User: The target is the exosome complex component CSL4 C-terminal domain-containing protein from Lyophyllaceae.

Target sequence: MTSTIPVIAQTLTIYRVRPSPPAPDSVVLGSVTRLSPLQALLSISVVDGVPLPPGEEFTGVIRTQDVRATEKDRVKIADCFRGGDVVRGVVISLGDARSYFVTTARNDLGVIFATSEAGATMEPVSWQEMRCPKTGKIEKRKCAKPENL

Starting minibinder: GLSIPEAIREYIRNEKIDEAIDIIREQNPEAKEVRVLSAEFKMFMDSDGNVGFEVTVFYRLIN

Modelled complex:
């Protein structure tokens, strides 16, 4: 007579290094603070998986050419991002002294969290669309890690 | 909506939990499945200013 398979509890300590400013190839997380027809601005608060100290956020700039790898001339910023969205991106280069150019032109980059008009956390349904679970409405976003098309 | 810090914290939590599960799978190559039941997550800063993460995974090994 076999007993039930035991439950194992294992604690892993995963250290990361001191917070550092963004650099080329850094993976960043930030929230969208401003949109224009040519770019989205981010407040960057996480660099390479490490949160920045409060008040030490950096500015990220996602230009229309850096949003996605395909159909770059058809990018409309307002169809990809909205204010308050949380975005994962990769730093391309320095912008001006207070900002960094950021790309989302990979499938694993883009919006990772967005709130619908009805106030609910949305679920991605493709790399270009998210659904409000409360109302079922679809909103356009450039999503990170979309399901297979 | 959720506050921006809370949503980002949850994203970090999920990434670190996935990382921990991968480590546990690598530690148990002979198992047919590592069946994860739940996980706990802590994030802390030590006295030297380094950020650290601690993940406890509750799981079964299916052979």
């Amino acid at each position: 007579m076999t007993s039930t398979i035991p439950v194992i509890a294992q604690t892993l300590t995963i250290y990361r290094v001191r917070p550092s400013p963004p650099a080329p190839d850094s993976v960043v997380l930030g929230s969208v603070t401003r949109l224009s027809p040519l770019q989205a601005l981010l407040s960057i608060s996480v660099v390479d998986g490490v949160p920045l100290p409060p008040g030490e956020e950096f500015t990220g700039v996602i230009r229309t050419q850096d949003v996605r790898a395909t159909e770059k001339d058809r990018v409309k910023i307002a169809d990809c991002f909205r204010g308050g969205d949380v975005v994962r991106g990769v730093v391309i280069s320095l912008g001006d002294a207070r900002s960094y150019f950021v790309t989302t032109a990979r499938n694993d980059l883009g919006v990772i969290f967005a709130t619908s008009e009805a106030g609910a956390t949305m679920e991605p349904v493709s790399w270009q669309e998210m659904r409000c679970p409360k109302t079922g409405k679809i909103e356009k976003r450039k999503c990170a890690k979309p399901e297979n098309l | 909506g959720l506050s921006i810090p809370e949503a980002i914290r949850e994203y970090i939590r999920n990434e670190k939990i996935d990382e921990a599960i991968d480590i546990i799978r690598e530690q148990n190559p002979e198992a047919k499945e590592v069946r994860v039941l739940s996980a706990e997550f802590k994030m802390f800063m030590d006295s030297d200013g380094n950020v650290g993460f601690e993940v406890t995974v509750f799981y079964r090994l299916i052979n």

Expert: All structures and outcomes here are computed, so calling a variant better or worse reflects a predicted interface and no measured affinity.

User: What does Phe58Thr do in the binder's second strand?

Expert: Predicted binding is essentially unchanged. Phe58 rests against the target's Ala9, whereas threonine only grazes Val7, Ile8 and Ala9, so the ring appears dispensable. The starting design remains the template on which substitutions are made.

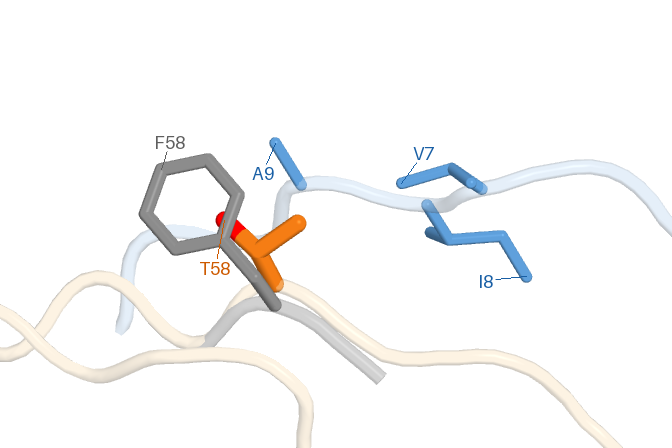
Phe58Thr beside target Val7, Ile8 and Ala9, with the old side chain gray, the new one orange and target residues blue. Throughout, dashed lines are the polar contacts of just the one model drawn; the description keeps to bonds found in a majority of the models.

User: And Glu54Met, in the same strand?

Expert: Computed binding stays about level. Both side chains lie against the target's Thr11, which suggests that this contact does not need a charge. Glu54 stays.

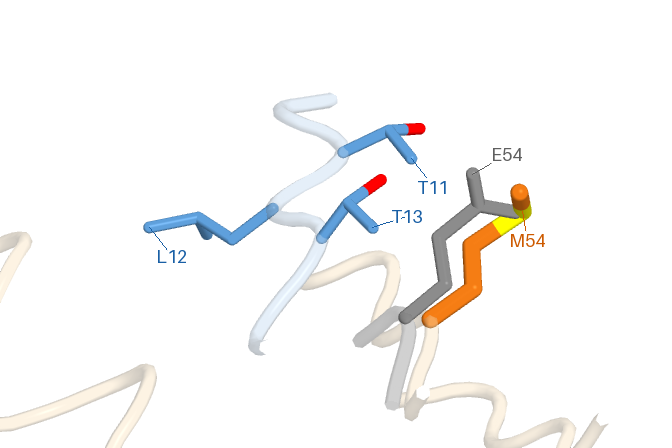
Glu54Met with target Thr11, Leu12 and Thr13.

User: What about Ile24Val, in the helix?

Expert: Predicted binding hardly moves. Isoleucine sits against the target's Gln10 and Leu12, and the shorter valine only just reaches them. The looser fit seems tolerable, but the template keeps Ile24.

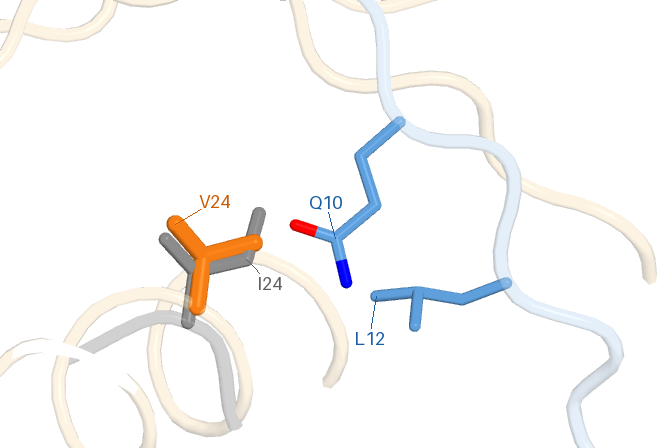
Ile24Val with target Gln10 and Leu12.

User: How does Arg60Ile fare in the second strand?

Expert: The complex is predicted to be about as stable as before. Isoleucine preserves the packing against the target's Ile5 and Val7 but cannot make arginine's hydrogen bond to the Ile5 backbone. That bond apparently adds little. Arg60 is retained.

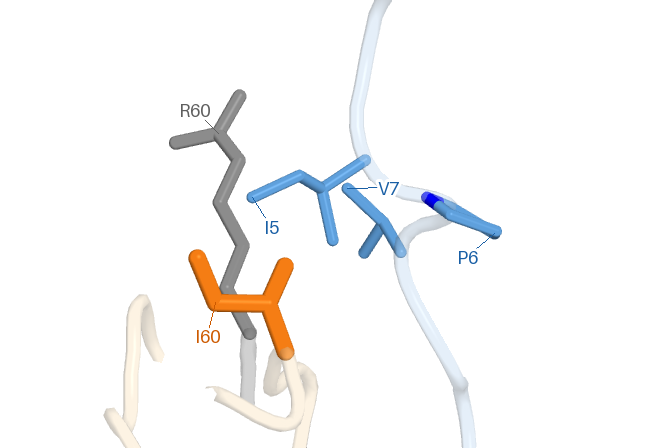
Arg60Ile with target Ile5, Pro6 and Val7.

User: What happens with Val55Ala, also in that strand?

Expert: Predicted binding is much the same. Position 55 pairs with the target's Leu12 through backbone hydrogen bonding, which alanine provides as well as valine. The template is unaltered.

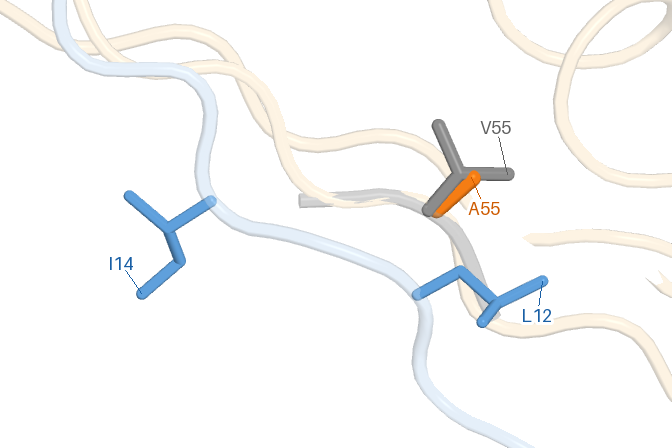
Val55Ala with target Leu12 and Ile14.

User: What about Leu2Phe+Ile4Phe+Lys16Leu, in the N-terminal loop and helix?

Expert: This variant is predicted to weaken binding. Positions 2 and 4, previously without stable contacts, now reach the target, Phe2 at Pro53 and Pro54 and Phe4 at Pro51. Leu16 meets the target's Ile14 and removes a positive charge near its Arg16.

However, binder Met43, Phe53 and Glu54 lose their packing against target Pro51, Ile14 and Thr11, respectively. The added bulk may disturb the fit, though no single substitution can be blamed. None is kept.

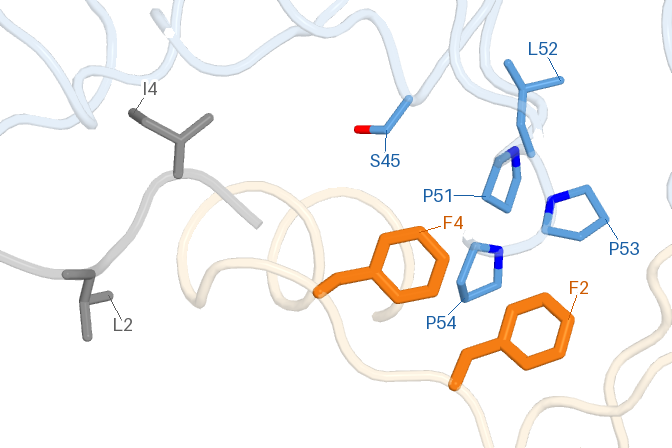
Ile4Phe and Leu2Phe near target Ser45 and Pro51 through Pro54, with the old binder superimposed on the new pose.

User: What does Ala7Pro do, early in the helix?

Expert: It is predicted to stabilize the complex. Both residues lie against the target's Phe113, so a new partner does not explain the gain. Proline can suit a helix's first turn and sits well against aromatic rings, either of which might help. This variant becomes the template.

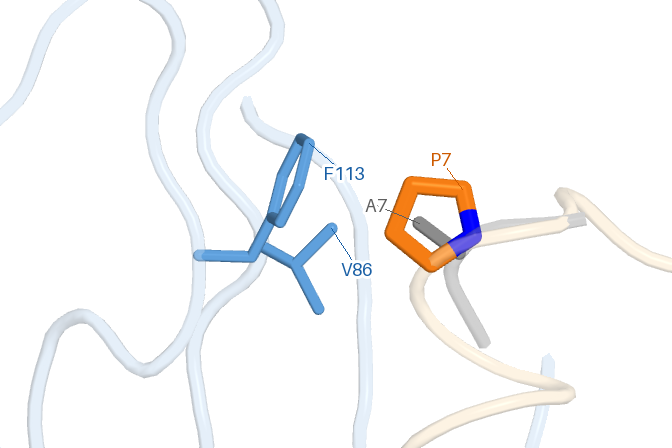
Ala7Pro with target Val86 and Phe113.

User: And Pro7Tyr at that position?

Expert: Computed binding goes down. Tyrosine keeps the contact with the target's Phe113, adds Val86 and Ile112, and hydrogen-bonds to the Ile112 backbone. Proline's compactness or rigidity may matter more than these extra contacts, and Pro7 stays.

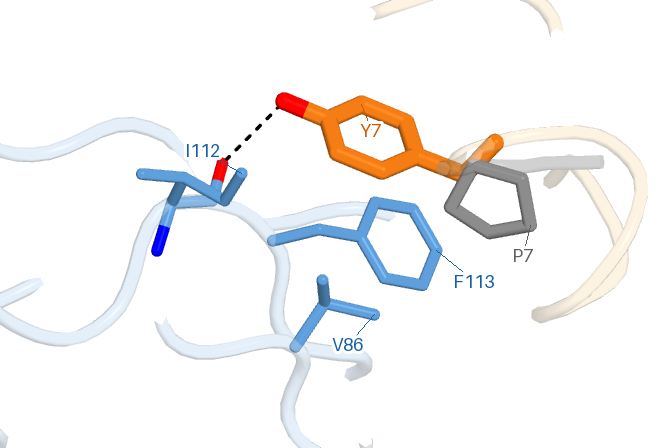
Pro7Tyr with target Val86, Ile112 and Phe113.

User: How about Asp46Trp+Gly49Glu+Glu54Leu, across both strands?

Expert: Together they are predicted to destabilize the complex. Trp46 reaches the target's Tyr15, where aspartate had no lasting contact. Position 49 shifts from brushing target Arg18 and Pro19 to brushing Arg16 through Arg18, and position 54 trades Thr11 for Thr13.

Binder Glu19 gains contact with target Ile14, but binder Asn50 loses its hydrogen bond to the target's Arg18 backbone. Replacing a flexible glycine could strain this region, although the effects cannot be separated. All are dropped.

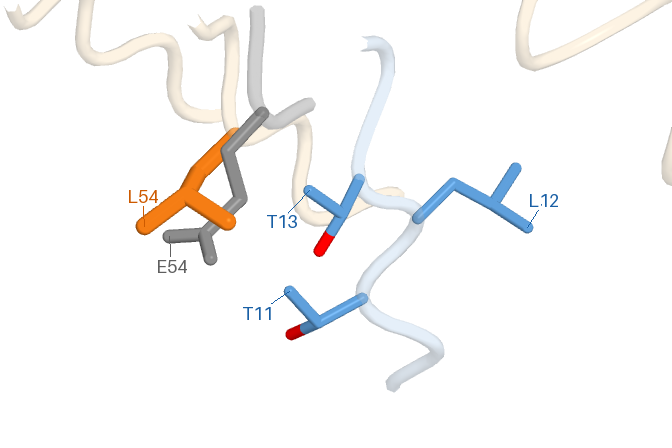
Glu54Leu with target Thr11, Leu12 and Thr13.

User: What does Ile24Met do in the helix?

Expert: Predicted binding is reduced. Methionine touches the target's Gln10 and Leu12 just as isoleucine does, while binder Asn50 loses its hold on target Val17 and the Arg18 backbone. Since valine is tolerated, position 24 may prefer a compact, branched side chain. Ile24 remains.

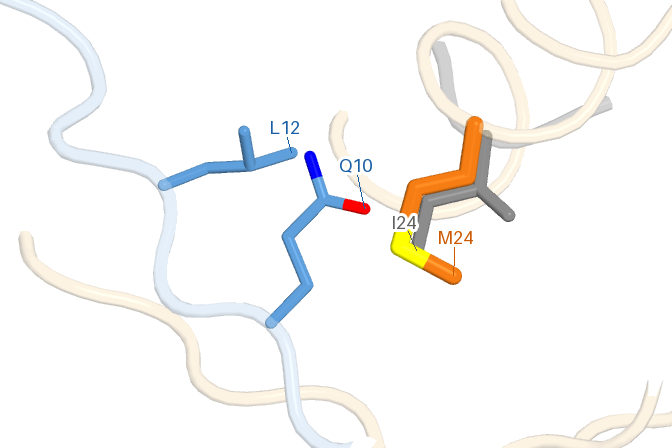
Ile24Met with target Gln10 and Leu12.

User: And Val51Tyr, in the second strand?

Expert: It is predicted to weaken binding. Tyrosine keeps valine's contacts with the target's Pro19, Val50 and Pro51, and adds backbone pairing with Val17 and a hydrogen bond to the Leu52 backbone. Yet binder Met43 loses target Pro51, and binder Asn50 loses its bond to Arg18. The ring may be too large to fit without displacing neighbors, and it is not adopted.

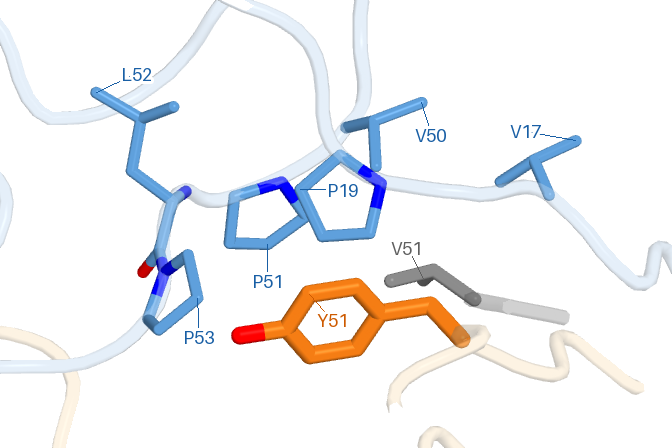
Val51Tyr with target Val17, Pro19 and Val50 through Pro53.

User: What comes of Tyr11Gln+Tyr59Trp+Ile62Val, in the helix and second strand?

Expert: Computed binding falls. Gln11 still touches the target's Leu29 and Ile112, but gives up tyrosine's contacts with Leu149 and Arg88, including the hydrogen bond to Arg88. Trp59 preserves the interactions with target Ile8 and Gln10, while Val62 loses a faint contact with Ile5.

Binder Asn50 and Arg60 also lose hydrogen bonds to the target's backbone, and binder Phe53 no longer packs against Ile14. Removing Tyr11 is a plausible cause, but it is not tested alone. The template stands.

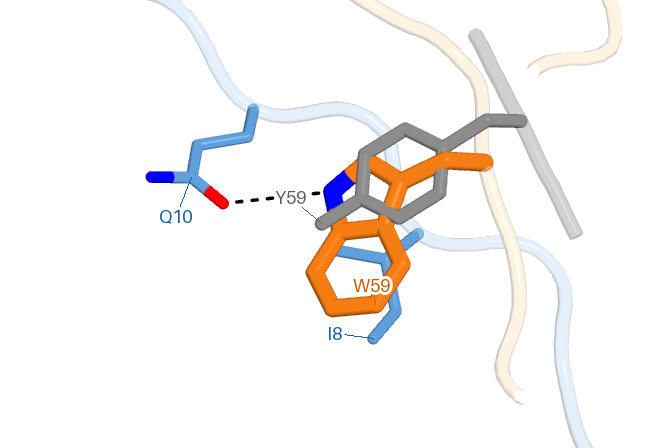
Tyr59Trp with target Ile8 and Gln10.

User: What about Ser3Met, in the N-terminal loop?

Expert: Predicted binding is about the same. Either residue only skims the target's Pro54, so Ser3 stays. Binder Asn50 again loses its contacts with target Val17 and Arg18, suggesting that this loss alone need not explain the earlier declines.

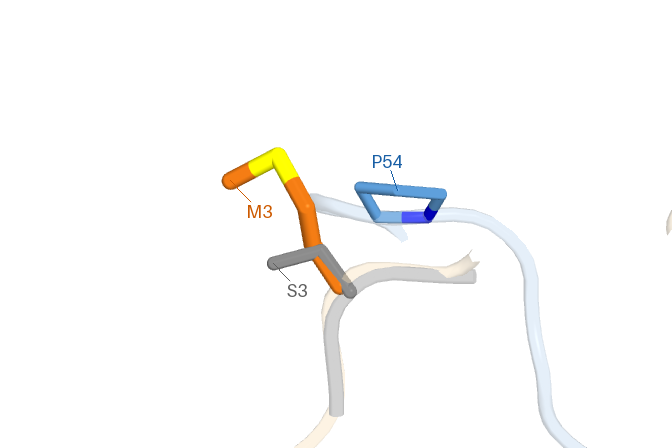
Ser3Met with target Pro54.

User: And Leu2Phe by itself?

Expert: Computed binding goes up. Leucine only brushes the target's Pro51, whereas phenylalanine settles against it, and binder Ser3 now rests on target Pro54. An aromatic face against a proline ring is a likely reason. The earlier combination, made before Ala7Pro, gave no sign of this benefit. Phe2 joins Pro7 in the template.

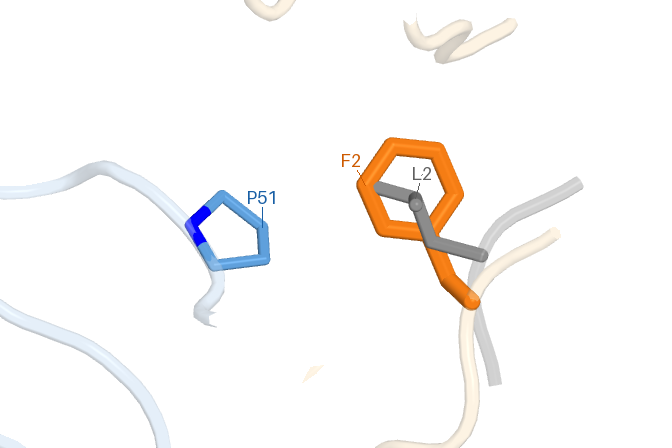
Leu2Phe with target Pro51.

User: How does Val51Ala fare in the second strand?

Expert: Predicted binding is reduced. Alanine loses the packing against the target's Val50, and its backbone pairs with Val17 instead of Arg16. Binder Phe53 gains target Tyr15, and binder Lys16 no longer lies near target Arg16, but this does not compensate. Alanine is probably too small, so Val51 stays.

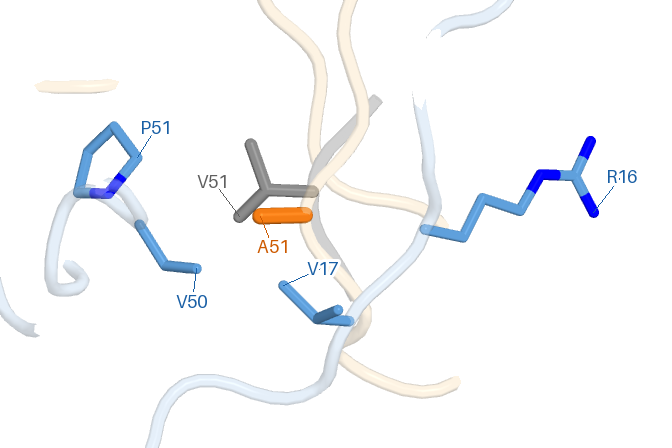
Val51Ala with target Arg16, Val17, Val50 and Pro51.

User: And Val51Ile?

Expert: This substitution is predicted to destabilize the complex. Isoleucine keeps the backbone pairing with the target's Arg16 and the contact with Val50. Elsewhere, binder Phe2 and Ile4 lose target Pro51, and binder Tyr11 no longer packs against Arg88. With alanine and tyrosine also disfavored, the site seems closely matched to valine, which is kept.

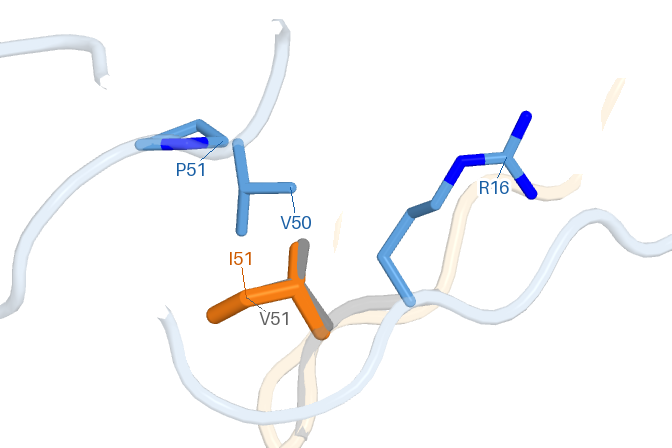
Val51Ile with target Arg16, Val50 and Pro51.

User: What about Ile12Val+Lys16Met+Ala39Val, in the helix and first strand?

Expert: The combination is predicted to strengthen binding. Val12 keeps isoleucine's contact with the target's Val46 but loses Pro51. Met16 lies against target Ile14 and removes the positive charge beside target Arg16. Position 39 has no consistent target contact with either residue. Binder Ile4 gains target Ser45, while binder Glu54 loses Thr11.

Exchanging repulsion for hydrophobic contact could explain the gain, but Lys16Met is not isolated, and Lys16Leu was part of a variant with reduced predicted binding. All three substitutions enter the template.

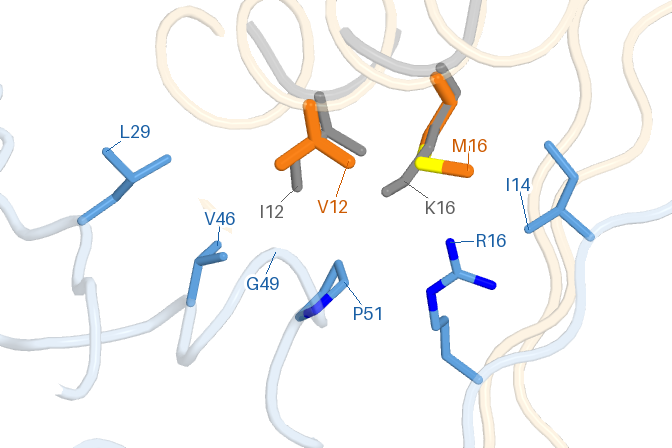
Ile12Val and Lys16Met with target Ile14, Arg16, Leu29, Val46, Gly49 and Pro51.

User: Which design is best overall?

Expert: It carries Leu2Phe+Ala7Pro+Ile12Val+Lys16Met+Ala39Val. Its predicted binding is greatly improved over the start, and its interface is modelled with confidence.

Final sequence: GFSIPEPIREYVRNEMIDEAIDIIREQNPEAKEVRVLSVEFKMFMDSDGNVGFEVTVFYRLIN

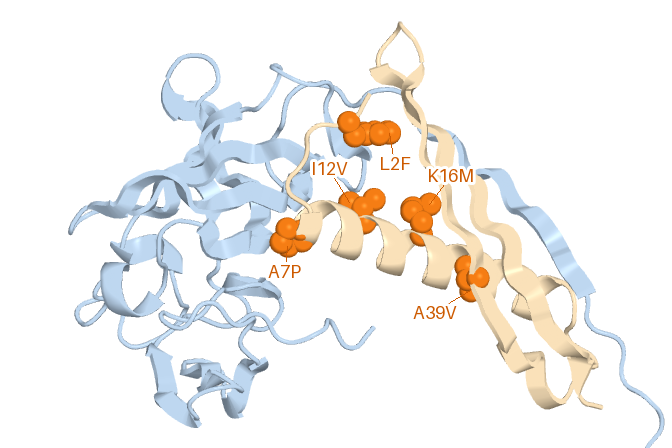
The final complex, with the target pale blue, the binder pale orange and side chains that differ from the start as orange spheres.

User: What does this target want from a binder?

Expert: The predictions favor a strand whose positions 51, 53, 55, 57 and 59 pair with the target's backbone from Arg16 to Ile8. Valine is preferred at 51, while individual substitutions at 54, 55, 58 and 60 make little difference.

They also favor hydrophobic cover beside that strand. On the binder, this means an aromatic at 2 against target Pro51, proline at 7 against Phe113, and a compact, branched residue at 24 near Gln10 and Leu12. Binder Ile8 and Tyr11 cover target Leu29, with Tyr11 also hydrogen-bonding to Arg88, though neither is varied alone. Val12 against target Val46 and an uncharged Met16 against Ile14 are supported only together with Val39. In that design, target Arg16 forms a salt bridge with binder Glu19.

The predictions argue against tyrosine at 7, methionine at 24, and shrinking or enlarging position 51. They also caution against bulk that gains local contacts while loosening the rest of the interface.